A tryptophan on an exposed strand stands out in this site on a DUF3224 domain-containing protein from Streptomycetaceae. The binder facing it is a 119-residue nanobody.

Target sequence: MTQMRIQATFVVDVWDGTDDDQVDGGPVTGRVELTKTYTEGDVKGSATGHMVTTQGPGGAAYVAQERVTGIMGGRTGTFVLEHRATQVPGTDPVTWAGIVPGSGTGELAGVSGEGSLGHGTLDLQVEFATDGAA

Starting nanobody: QVQLVESGGGMVQPGGSLRLSCAASGFEFYLYAMSWVRRAPGKGPEWVSYIIDFALAILYADSVKGRFTISRDNAKNTLYLQMNSLKPEDTALYYCARSNWRTLRPDYWGQGTQVTVSS

A model of the two together, with the target as the first chain:
């Protein structure tokens, strides 16, 4: 098992969102389909993701999953990243990200990890399986 | 009353840098995607970058990727654009815009700040 702190940047290439549902005085819910490019750092590649969102008086939140294809920590494969954020007015979002267990493929088979997101940034503590390629 | 006031424009040589600011007031800043849009002489508006604070997403036009950095400070209701490695084709009037964060449709713009890149 090899542990590594993964730090990377990304940009969003496609952002296709819609509002879904609203009640009087309540939040608007919606969905976003997105793609990303991981640009610098310990992840290089692309991702396709789905997000569900709620925004209303006094706050907002989303949950998302994205499949990342490329290279992480020098290892080629895919994995699914789950992530979420919650925000109240006047504060930074509180974020979390985690690798969905069992989602790794190729050289990323058996990968696990968790961390957080910033604006265009990913910060994970990751554990790689040492015998995934055998 | 919604107000977006851009500043920081000016003249600079190719390869130089500028930092634009946009002071926002009259709305709940965190609820919106914010963006920079530019209009070059003789051309229509071109989006430059979006920042969607809540969704932790940043988008750039291909023409500025790697050279420009968008950021925002929600406590100060301020949007920024750091422009590096400026080229003559970056010459334009730069507008701060407010958008619905899911659809990215802009609904309000400021007056703009002029950026001129020439030798």
């Amino acid at each position: 098992m090899t542990q590594m702190r993964i730090q990377a940047t990304f940009v969003v290439d496609v952002w296709d969102g819609t509002d879904d549902d609203q009640v009087d005085g309540g939040p608007v819910t919606g969905r976003v389909e997105l793609t990303k490019t991981y640009t610098e750092g310990d992840v290089k590649g692309s991702a396709t993701g789905h997000m569900v969102t709620t925004q209303g008086p006094g706050g907002a939140a989303y949950v998302a999953q994205e499949r990342v294809t490329g290279i992480m920590g020098g290892r080629t494969g895919t994995f699914v990243l789950e992530h979420r954020a919650t925000q109240v007015p006047g504060t930074d979002p509180v974020t979390w990200a985690g690798i969905v267990p069992g989602s790794g493929t190729g050289e990323l088979a058996g990968v696990s990890g968790e961390g957080s997101l910033g604006h265009g940034t990913l910060d994970l503590q990751v554990e790689f399986a040492t015998d995934g390629a055998a | 009353q919604v107000q977006l006031v851009e500043s920081g424009g000016g003249m600079v040589q190719p390869g130089g840098s500028l930092r634009l600011s946009c002071a926002a007031s009259g709305f709940e800043f965190y609820l919106y995607a914010m963006s920079w849009v530019r209009r070059a002489p003789g051309k229509g508006p071109e989006w430059v970058s979006y920042i969607i604070d809540f969704a932790l997403a940043i988008l750039y036009a291909d023409s500025v990727k790697g050279r420009f950095t968008i950021s925002r400070d929600n406590a100060k209701n301020t949007l920024y654009l750091q422009m590096n490695s400026l080229k003559p084709e970056d010459t334009a009037l730069y507008y701060c815009a407010r958008s619905n964060w899911r659809t990215l449709r802009p609904d309000y713009w400021g007056q703009g700040t002029q950026v001129t890149v020439s030798s």

Residues are numbered sequentially along each chain, not by an antibody scheme. All structures and outcomes here come from computational prediction, with nothing measured at the bench.

At the start, the binder's CDR2 and CDR3 loops gather around that tryptophan, target Trp15. CDR2 also reaches target Val12 and His119, while CDR1 lies against target Gln87 and Pro89. Each trial makes substitutions in the running best, initially this starting design, and is compared with it.

## Trial 1: Tyr30 and Leu59

Q: How would binding to the target shift if the binder took on Y30L+L59I?

A: It is predicted to stay about the same, and the starting design is retained. Binder Leu30 keeps the tyrosine's contact with target Pro89 and trades Gln87 for Gly90. Binder Ile59 still meets target Val12 and adds Trp15, while binder Leu31 loses its backbone hydrogen bond to target Gln55. An aromatic ring at position 30 appears dispensable.

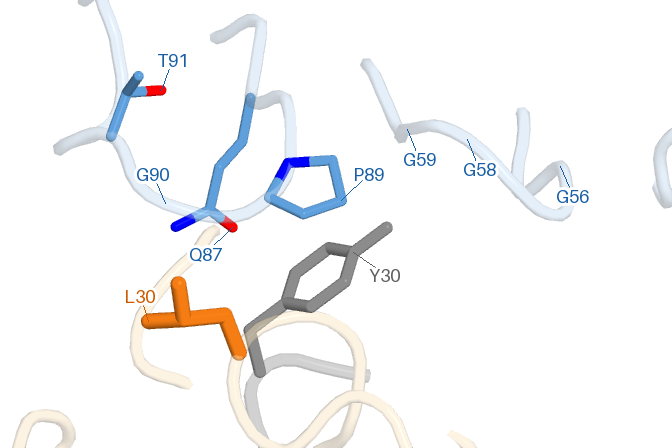
Y30L near target Gln87, Pro89 and Gly90, with the old side chain gray, the new one orange and target residues blue. In every panel, a dashed line is a polar contact in that particular model; only those that persist from model to model count as bonds in the text.

## Trial 2: Ala57 and Leu59

Q: Does A57V+L59I weaken the interaction between the binder and the target?

A: Yes, the modelled interaction weakens. Both new side chains touch target Val12 and Trp15, but the backbone hydrogen bond joining binder Ile58 to target Val12 disappears. Since L59I was tolerated in the previous pair, suspicion falls on Val57, whose branching may crowd the backbones apart.

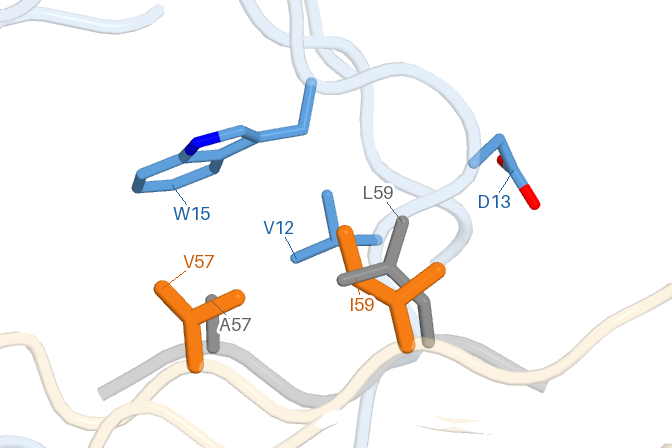
A57V+L59I beside target Val12, Asp13 and Trp15.

## Trial 3: Ala55

Q: Is binding to the target enhanced by the A55L variant?

A: No, predicted binding is diminished. In CDR2, alanine touches target Trp15 and Met51, and leucine extends to Tyr62 as well. However, binder Trp101 no longer rests against target Trp15, suggesting that extra bulk here disturbs the neighbouring CDR3.

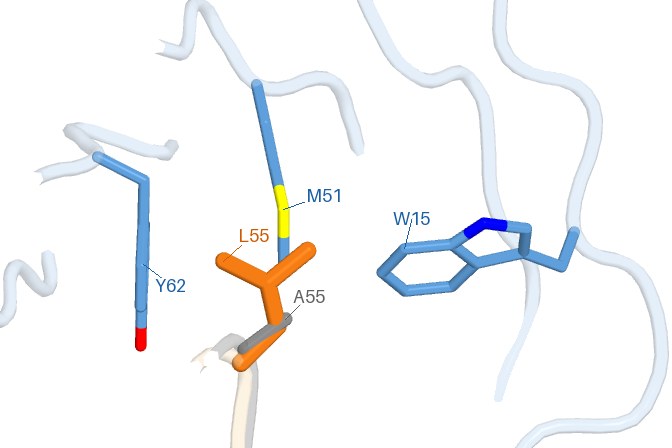
A55L among target Trp15, Met51 and Tyr62.

## Trial 4: Asn100 and Leu104

Q: How would binding shift with N100S+L104V in CDR3?

A: It is expected to weaken. Binder Asn100 only grazes target Asp19, and serine makes no lasting contact. Binder Val104 still touches target Trp15, as leucine does. The shorter side chain may cover that ring less well, but the contacts do not clearly explain the decline.

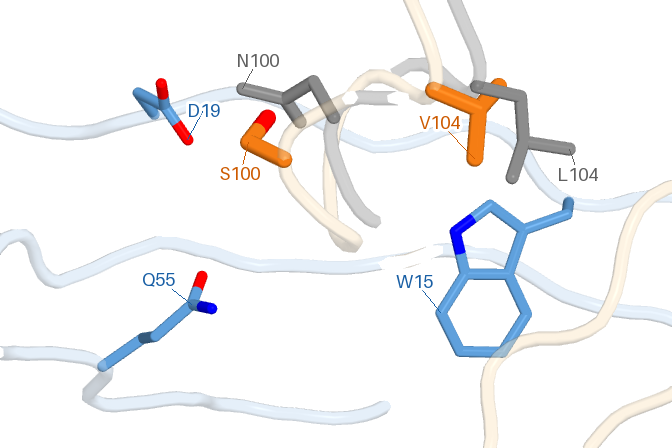
N100S+L104V near target Trp15, Asp19 and Gln55.

## Trial 5: Tyr30

Q: Does Y30D weaken the interaction?

A: No, the predicted interaction tightens, and this variant becomes the running best. Aspartate preserves the tyrosine's contacts with target Gln87 and Pro89 and adds a hydrogen bond to the Gly90 backbone. Nearby, binder Glu28 gains contact with target Pro89, and binder Leu31 with target Gly59 and Gln87. A short hydrogen-bond acceptor seems to suit this target loop, offering something leucine cannot.

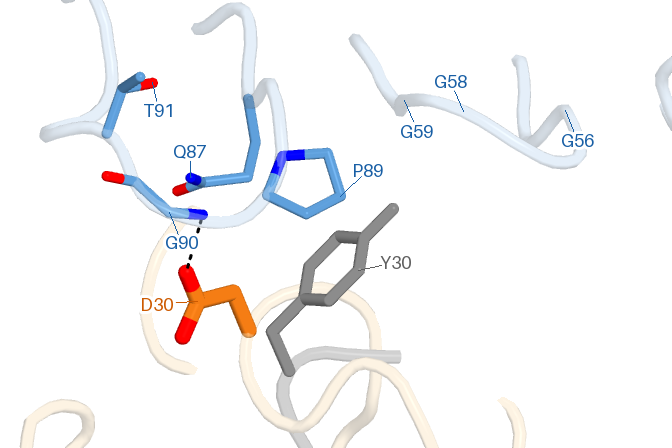
Y30D beside target Gln87, Pro89, Gly90 and Thr91.

## Trial 6: Phe54 and Leu104

Q: Is binding enhanced by the F54L+L104T variant?

A: No, computed binding is greatly diminished. Binder Leu54 keeps target Ala60 and Gln87, leaves Pro93, and picks up Ala61, Ala85 and Thr86. Binder Thr104, smaller and more polar than leucine, hardly reaches target Trp15. Uncovering that ring is a plausible cost, though this pair cannot separate the two effects.

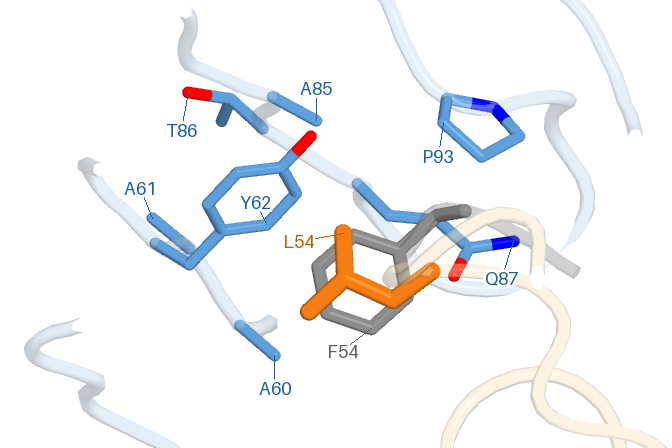
F54L among target Ala60, Ala61, Ala85, Gln87 and Pro93.

## Trial 7: Arg102 and Leu104

Q: How would binding shift if the binder took on R102H+L104M?

A: It is predicted to weaken sharply. Binder Arg102 forms a salt bridge with target Asp19. Histidine instead hydrogen-bonds to target Asp19 and Thr53 and spreads over Val28, Thr29 and Gly30, while binder Met104 stays on target Trp15. A mostly neutral ring may be a poor replacement for the charge pair, and the flexible methionine may also contribute.

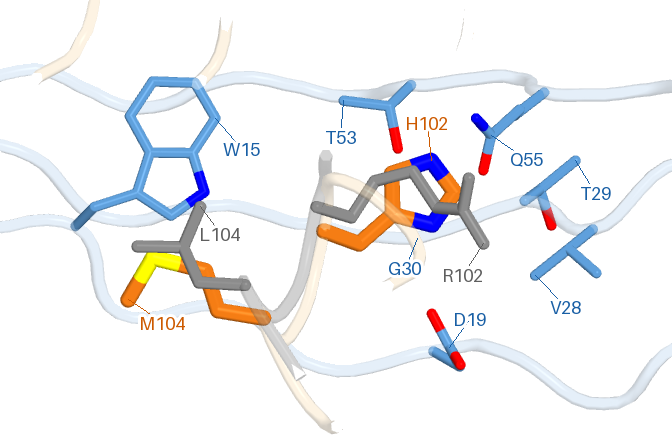
R102H+L104M with target Trp15, Asp19, Val28 and Thr53.

## Trial 8: Glu28 and Arg102

Q: Does E28Y+R102Q weaken the interaction?

A: Yes, the computed interaction is weaker. Binder Tyr28 touches target Pro89, just as glutamate does. Binder Gln102 hydrogen-bonds to target Thr53 and the Val28 backbone but cannot keep the salt bridge to Asp19. Again, neutral hydrogen bonds do not seem to make up for the lost charge, although E28Y could share the blame.

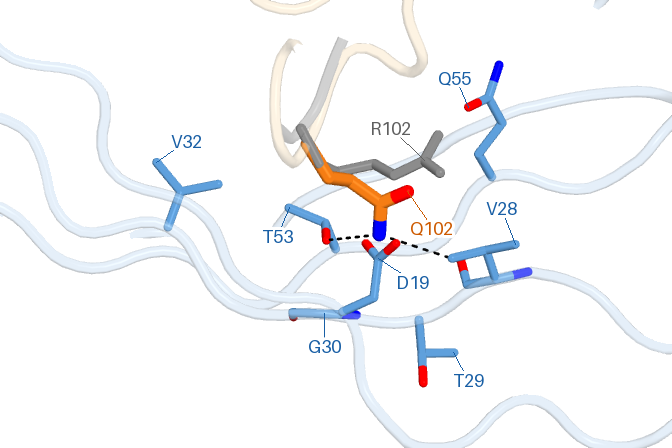
R102Q near target Asp19, Val28, Thr53 and Gln55.

## Trial 9: Asp53 and Leu59

Q: Is binding enhanced by D53Y+L59R in CDR2?

A: No, modelled binding is diminished. Binder Asp53 hydrogen-bonds to target His119, whereas tyrosine merely leans against His119 and Pro93. Binder Arg59 only brushes target Val12 and Asp13, giving up leucine's nonpolar contact with Val12 and Trp15. Either loss could account for the result.

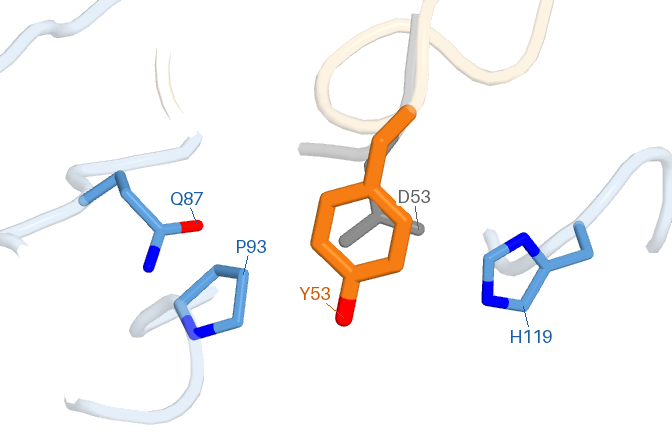
D53Y beside target Gln87, Pro93 and His119.

## Trial 10: Ala57 and Ile58

Q: How would binding respond to A57I+I58E?

A: It is expected to become much weaker. Binder Ile57 adds target Val12 to alanine's Trp15 contact, but binder Ala55 loses touch with that tryptophan. Binder Glu58 replaces nonpolar contact with target His119 by a hydrogen bond. Crowding at position 57 would agree with the valine result, and partly burying a charge at 58 may add a penalty.

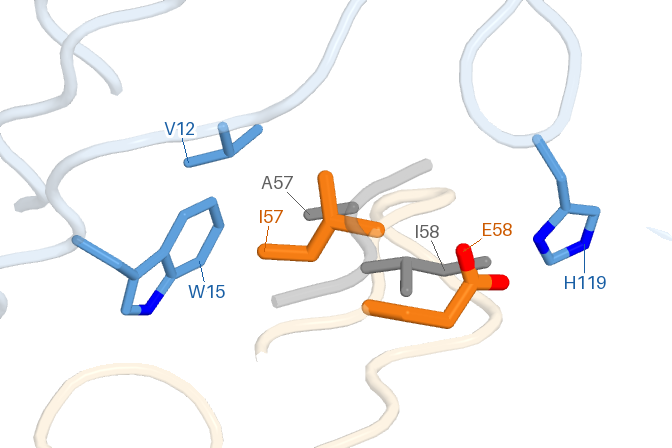
A57I+I58E with target Val12, Trp15 and His119.

## Trial 11: Ile52 and Phe54

Q: Does I52H+F54W weaken the interaction?

A: Yes, it is predicted to. Binder His52 keeps isoleucine's contact with target Trp15, and binder Trp54 extends the phenylalanine's footprint to target Tyr62 and Ala85. Between them, however, binder Asp53 loses its side-chain hydrogen bond to target His119. The new rings may nudge CDR2 out of position.

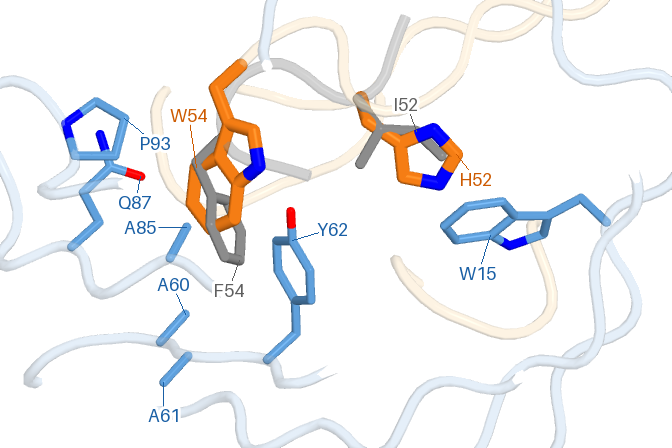
I52H+F54W among target Trp15, Tyr62, Ala85 and Gln87.

## Trial 12: Leu31 and Leu104

Q: Is binding enhanced by the L31T+L104F variant?

A: No, predicted binding falls steeply. Binder Thr31 keeps target Pro89 and makes a backbone hydrogen bond to Gln55, but lacks leucine's reach to Gly59 and Gln87. Binder Phe104 remains against target Trp15, while binder Arg102 lets go of target Thr53 and Gln55. Both thinner CDR1 packing and a displaced CDR3 are possible causes.

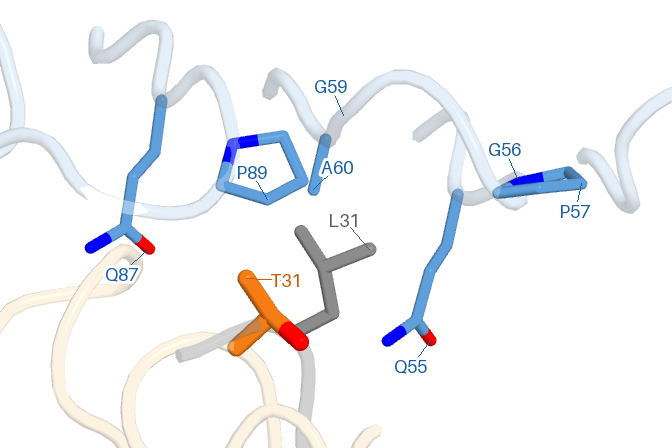
L31T near target Gln55, Gly59, Gln87 and Pro89.

## Trial 13: Leu31 and Phe54

Q: How would binding shift if the binder took on L31M+F54L?

A: It is predicted to strengthen, and both substitutions join Y30D in the running best. Binder Met31 retains target Gly59, Gln87 and Pro89 and adds Ala60. Binder Leu54 again exchanges target Pro93 for Ala61, Ala85 and Thr86. New hydrogen bonds link binder Asp53 to target Gln87, and the backbone of binder Leu56 to that of target Gly120.

The two nonaromatic side chains may fit this alanine-rich surface more closely, though neither is tested alone. Because F54L is compatible with a gain here, L104T becomes the likelier culprit in trial 6.

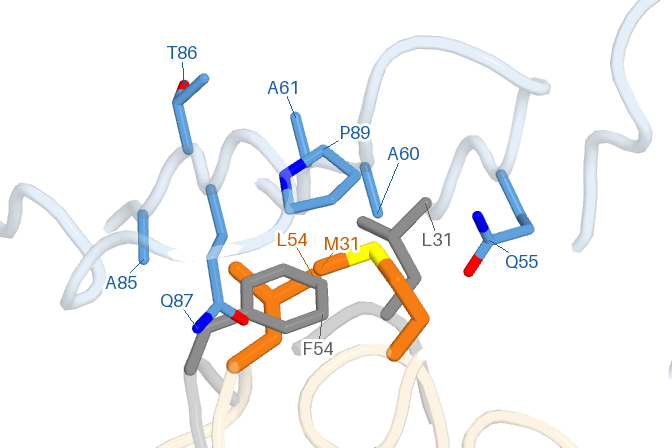
L31M+F54L with target Ala60, Ala85, Gln87 and Pro89.

## Trial 14: Ala55 and Leu104

Q: Does A55F+L104G weaken the interaction?

A: Yes, the modelled interaction weakens greatly. Binder Phe55 reaches beyond alanine's contact with target Trp15 to Met51, Thr53 and Tyr62. Binder Gly104, having no side chain, abandons target Trp15. Excess bulk at 55 and lost cover at 104 would each fit earlier results.

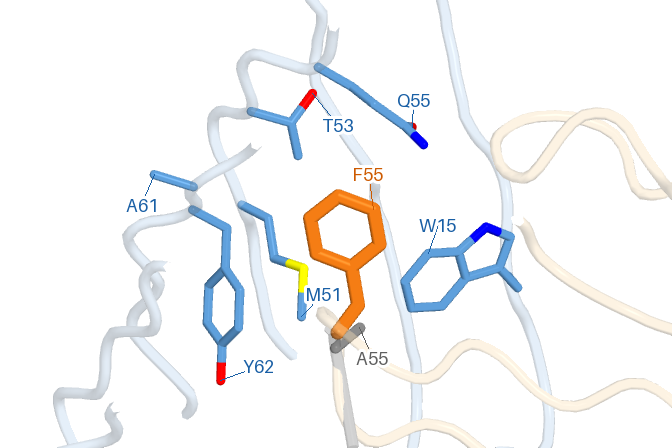
A55F among target Trp15, Met51, Thr53 and Tyr62.

## Trial 15: Leu56 and Ser99

Q: Is binding enhanced by the L56G+S99A variant?

A: Yes, computed binding is enhanced, and the pair enters the running best. Binder Gly56 sheds leucine's contacts with target Thr95, Leu117, Gly118 and His119 but keeps the backbone hydrogen bond to Gly120. Binder Leu54 gains target Tyr62, and binder Ala57 regains target Trp15. Neither serine nor alanine at binder position 99 consistently touches the target.

Glycine may let CDR2 turn with less strain, or alanine may help shape CDR3. The contacts alone do not settle it.

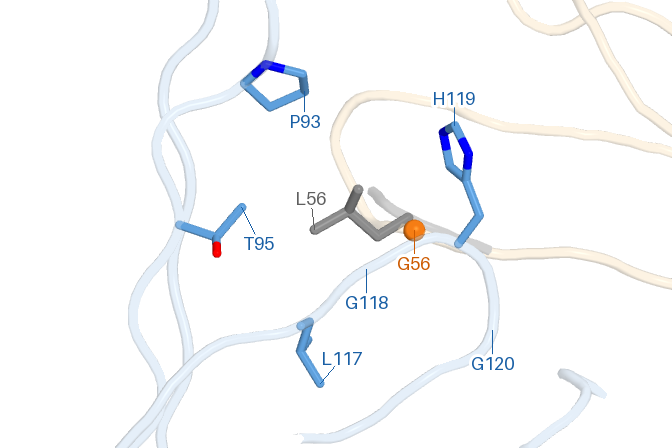
L56G beside target Thr95, Leu117, His119 and Gly120.

## Trial 16: Ile58 and Arg102

Q: How would binding shift with I58T+R102Y?

A: It is expected to weaken, so the running best stands. Binder Thr58 keeps the backbone bond to target Val12 but loses His119. Binder Tyr102 turns the salt bridge with target Asp19 into a hydrogen bond. Hydrogen bonds from binder Asn100 and Trp101 to target Asp19 and Trp15, respectively, also vanish, suggesting that CDR3 sits less securely.

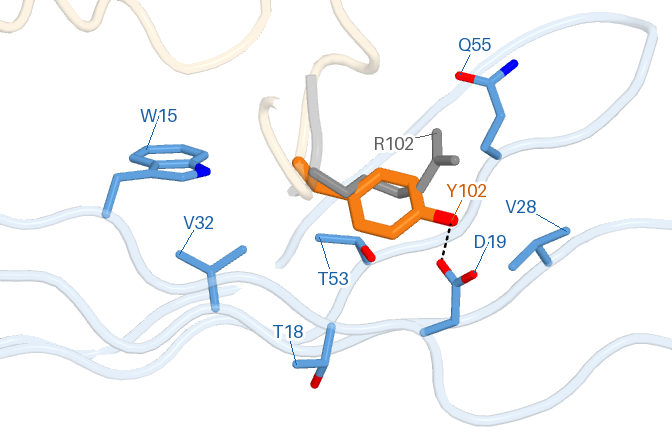
R102Y near target Trp15, Asp19, Thr53 and Gln55.

## What the target wants

The overall best design comes from trial 15. It carries Y30D+L31M+F54L+L56G+S99A and is predicted to bind far better than the start, with a confidently modelled interface.

Final nanobody: QVQLVESGGGMVQPGGSLRLSCAASGFEFDMYAMSWVRRAPGKGPEWVSYIIDLAGAILYADSVKGRFTISRDNAKNTLYLQMNSLKPEDTALYYCARANWRTLRPDYWGQGTQVTVSS

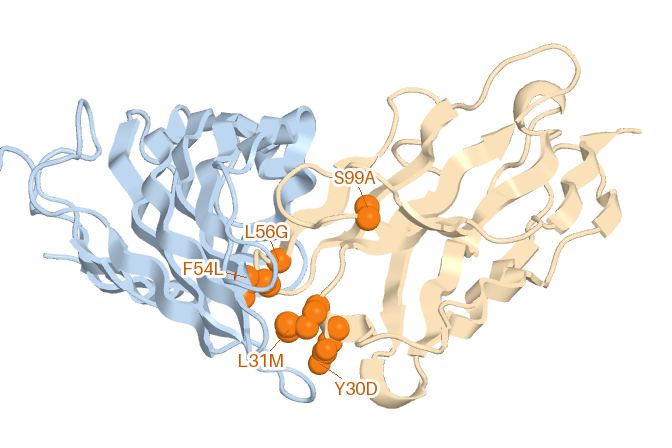
The final complex, with the target pale blue, the binder pale orange and side chains that differ from the start as orange spheres.

The predictions favor a close nonpolar fit around target Trp15, supplied by binder Ile52, Ala55, Ala57, Trp101 and Leu104. They favor a positive side chain at binder position 102, where arginine pairs with target Asp19. Every variant replacing Arg102 or Leu104 fares worse, though each carries a second substitution.

Around target Gln87, Pro89 and Gly90, the preferred binder has a short acceptor at 30, a long nonpolar side chain at 31 and a medium aliphatic one at 54. Its CDR2 is held by hydrogen bonds from Asp53 to target His119, and from the backbones of Gly56 and Ile58 to target Gly120 and Val12. Binder Ile58 and Leu59 add nonpolar contact, and framework Lys65 pairs with target Asp13.

The predictions argue against enlarging the binder's alanines at 55 and 57, removing the charge at 102, or replacing the leucine at 104. Extra contacts are no guarantee of improvement, especially when they cost an existing hydrogen bond or salt bridge.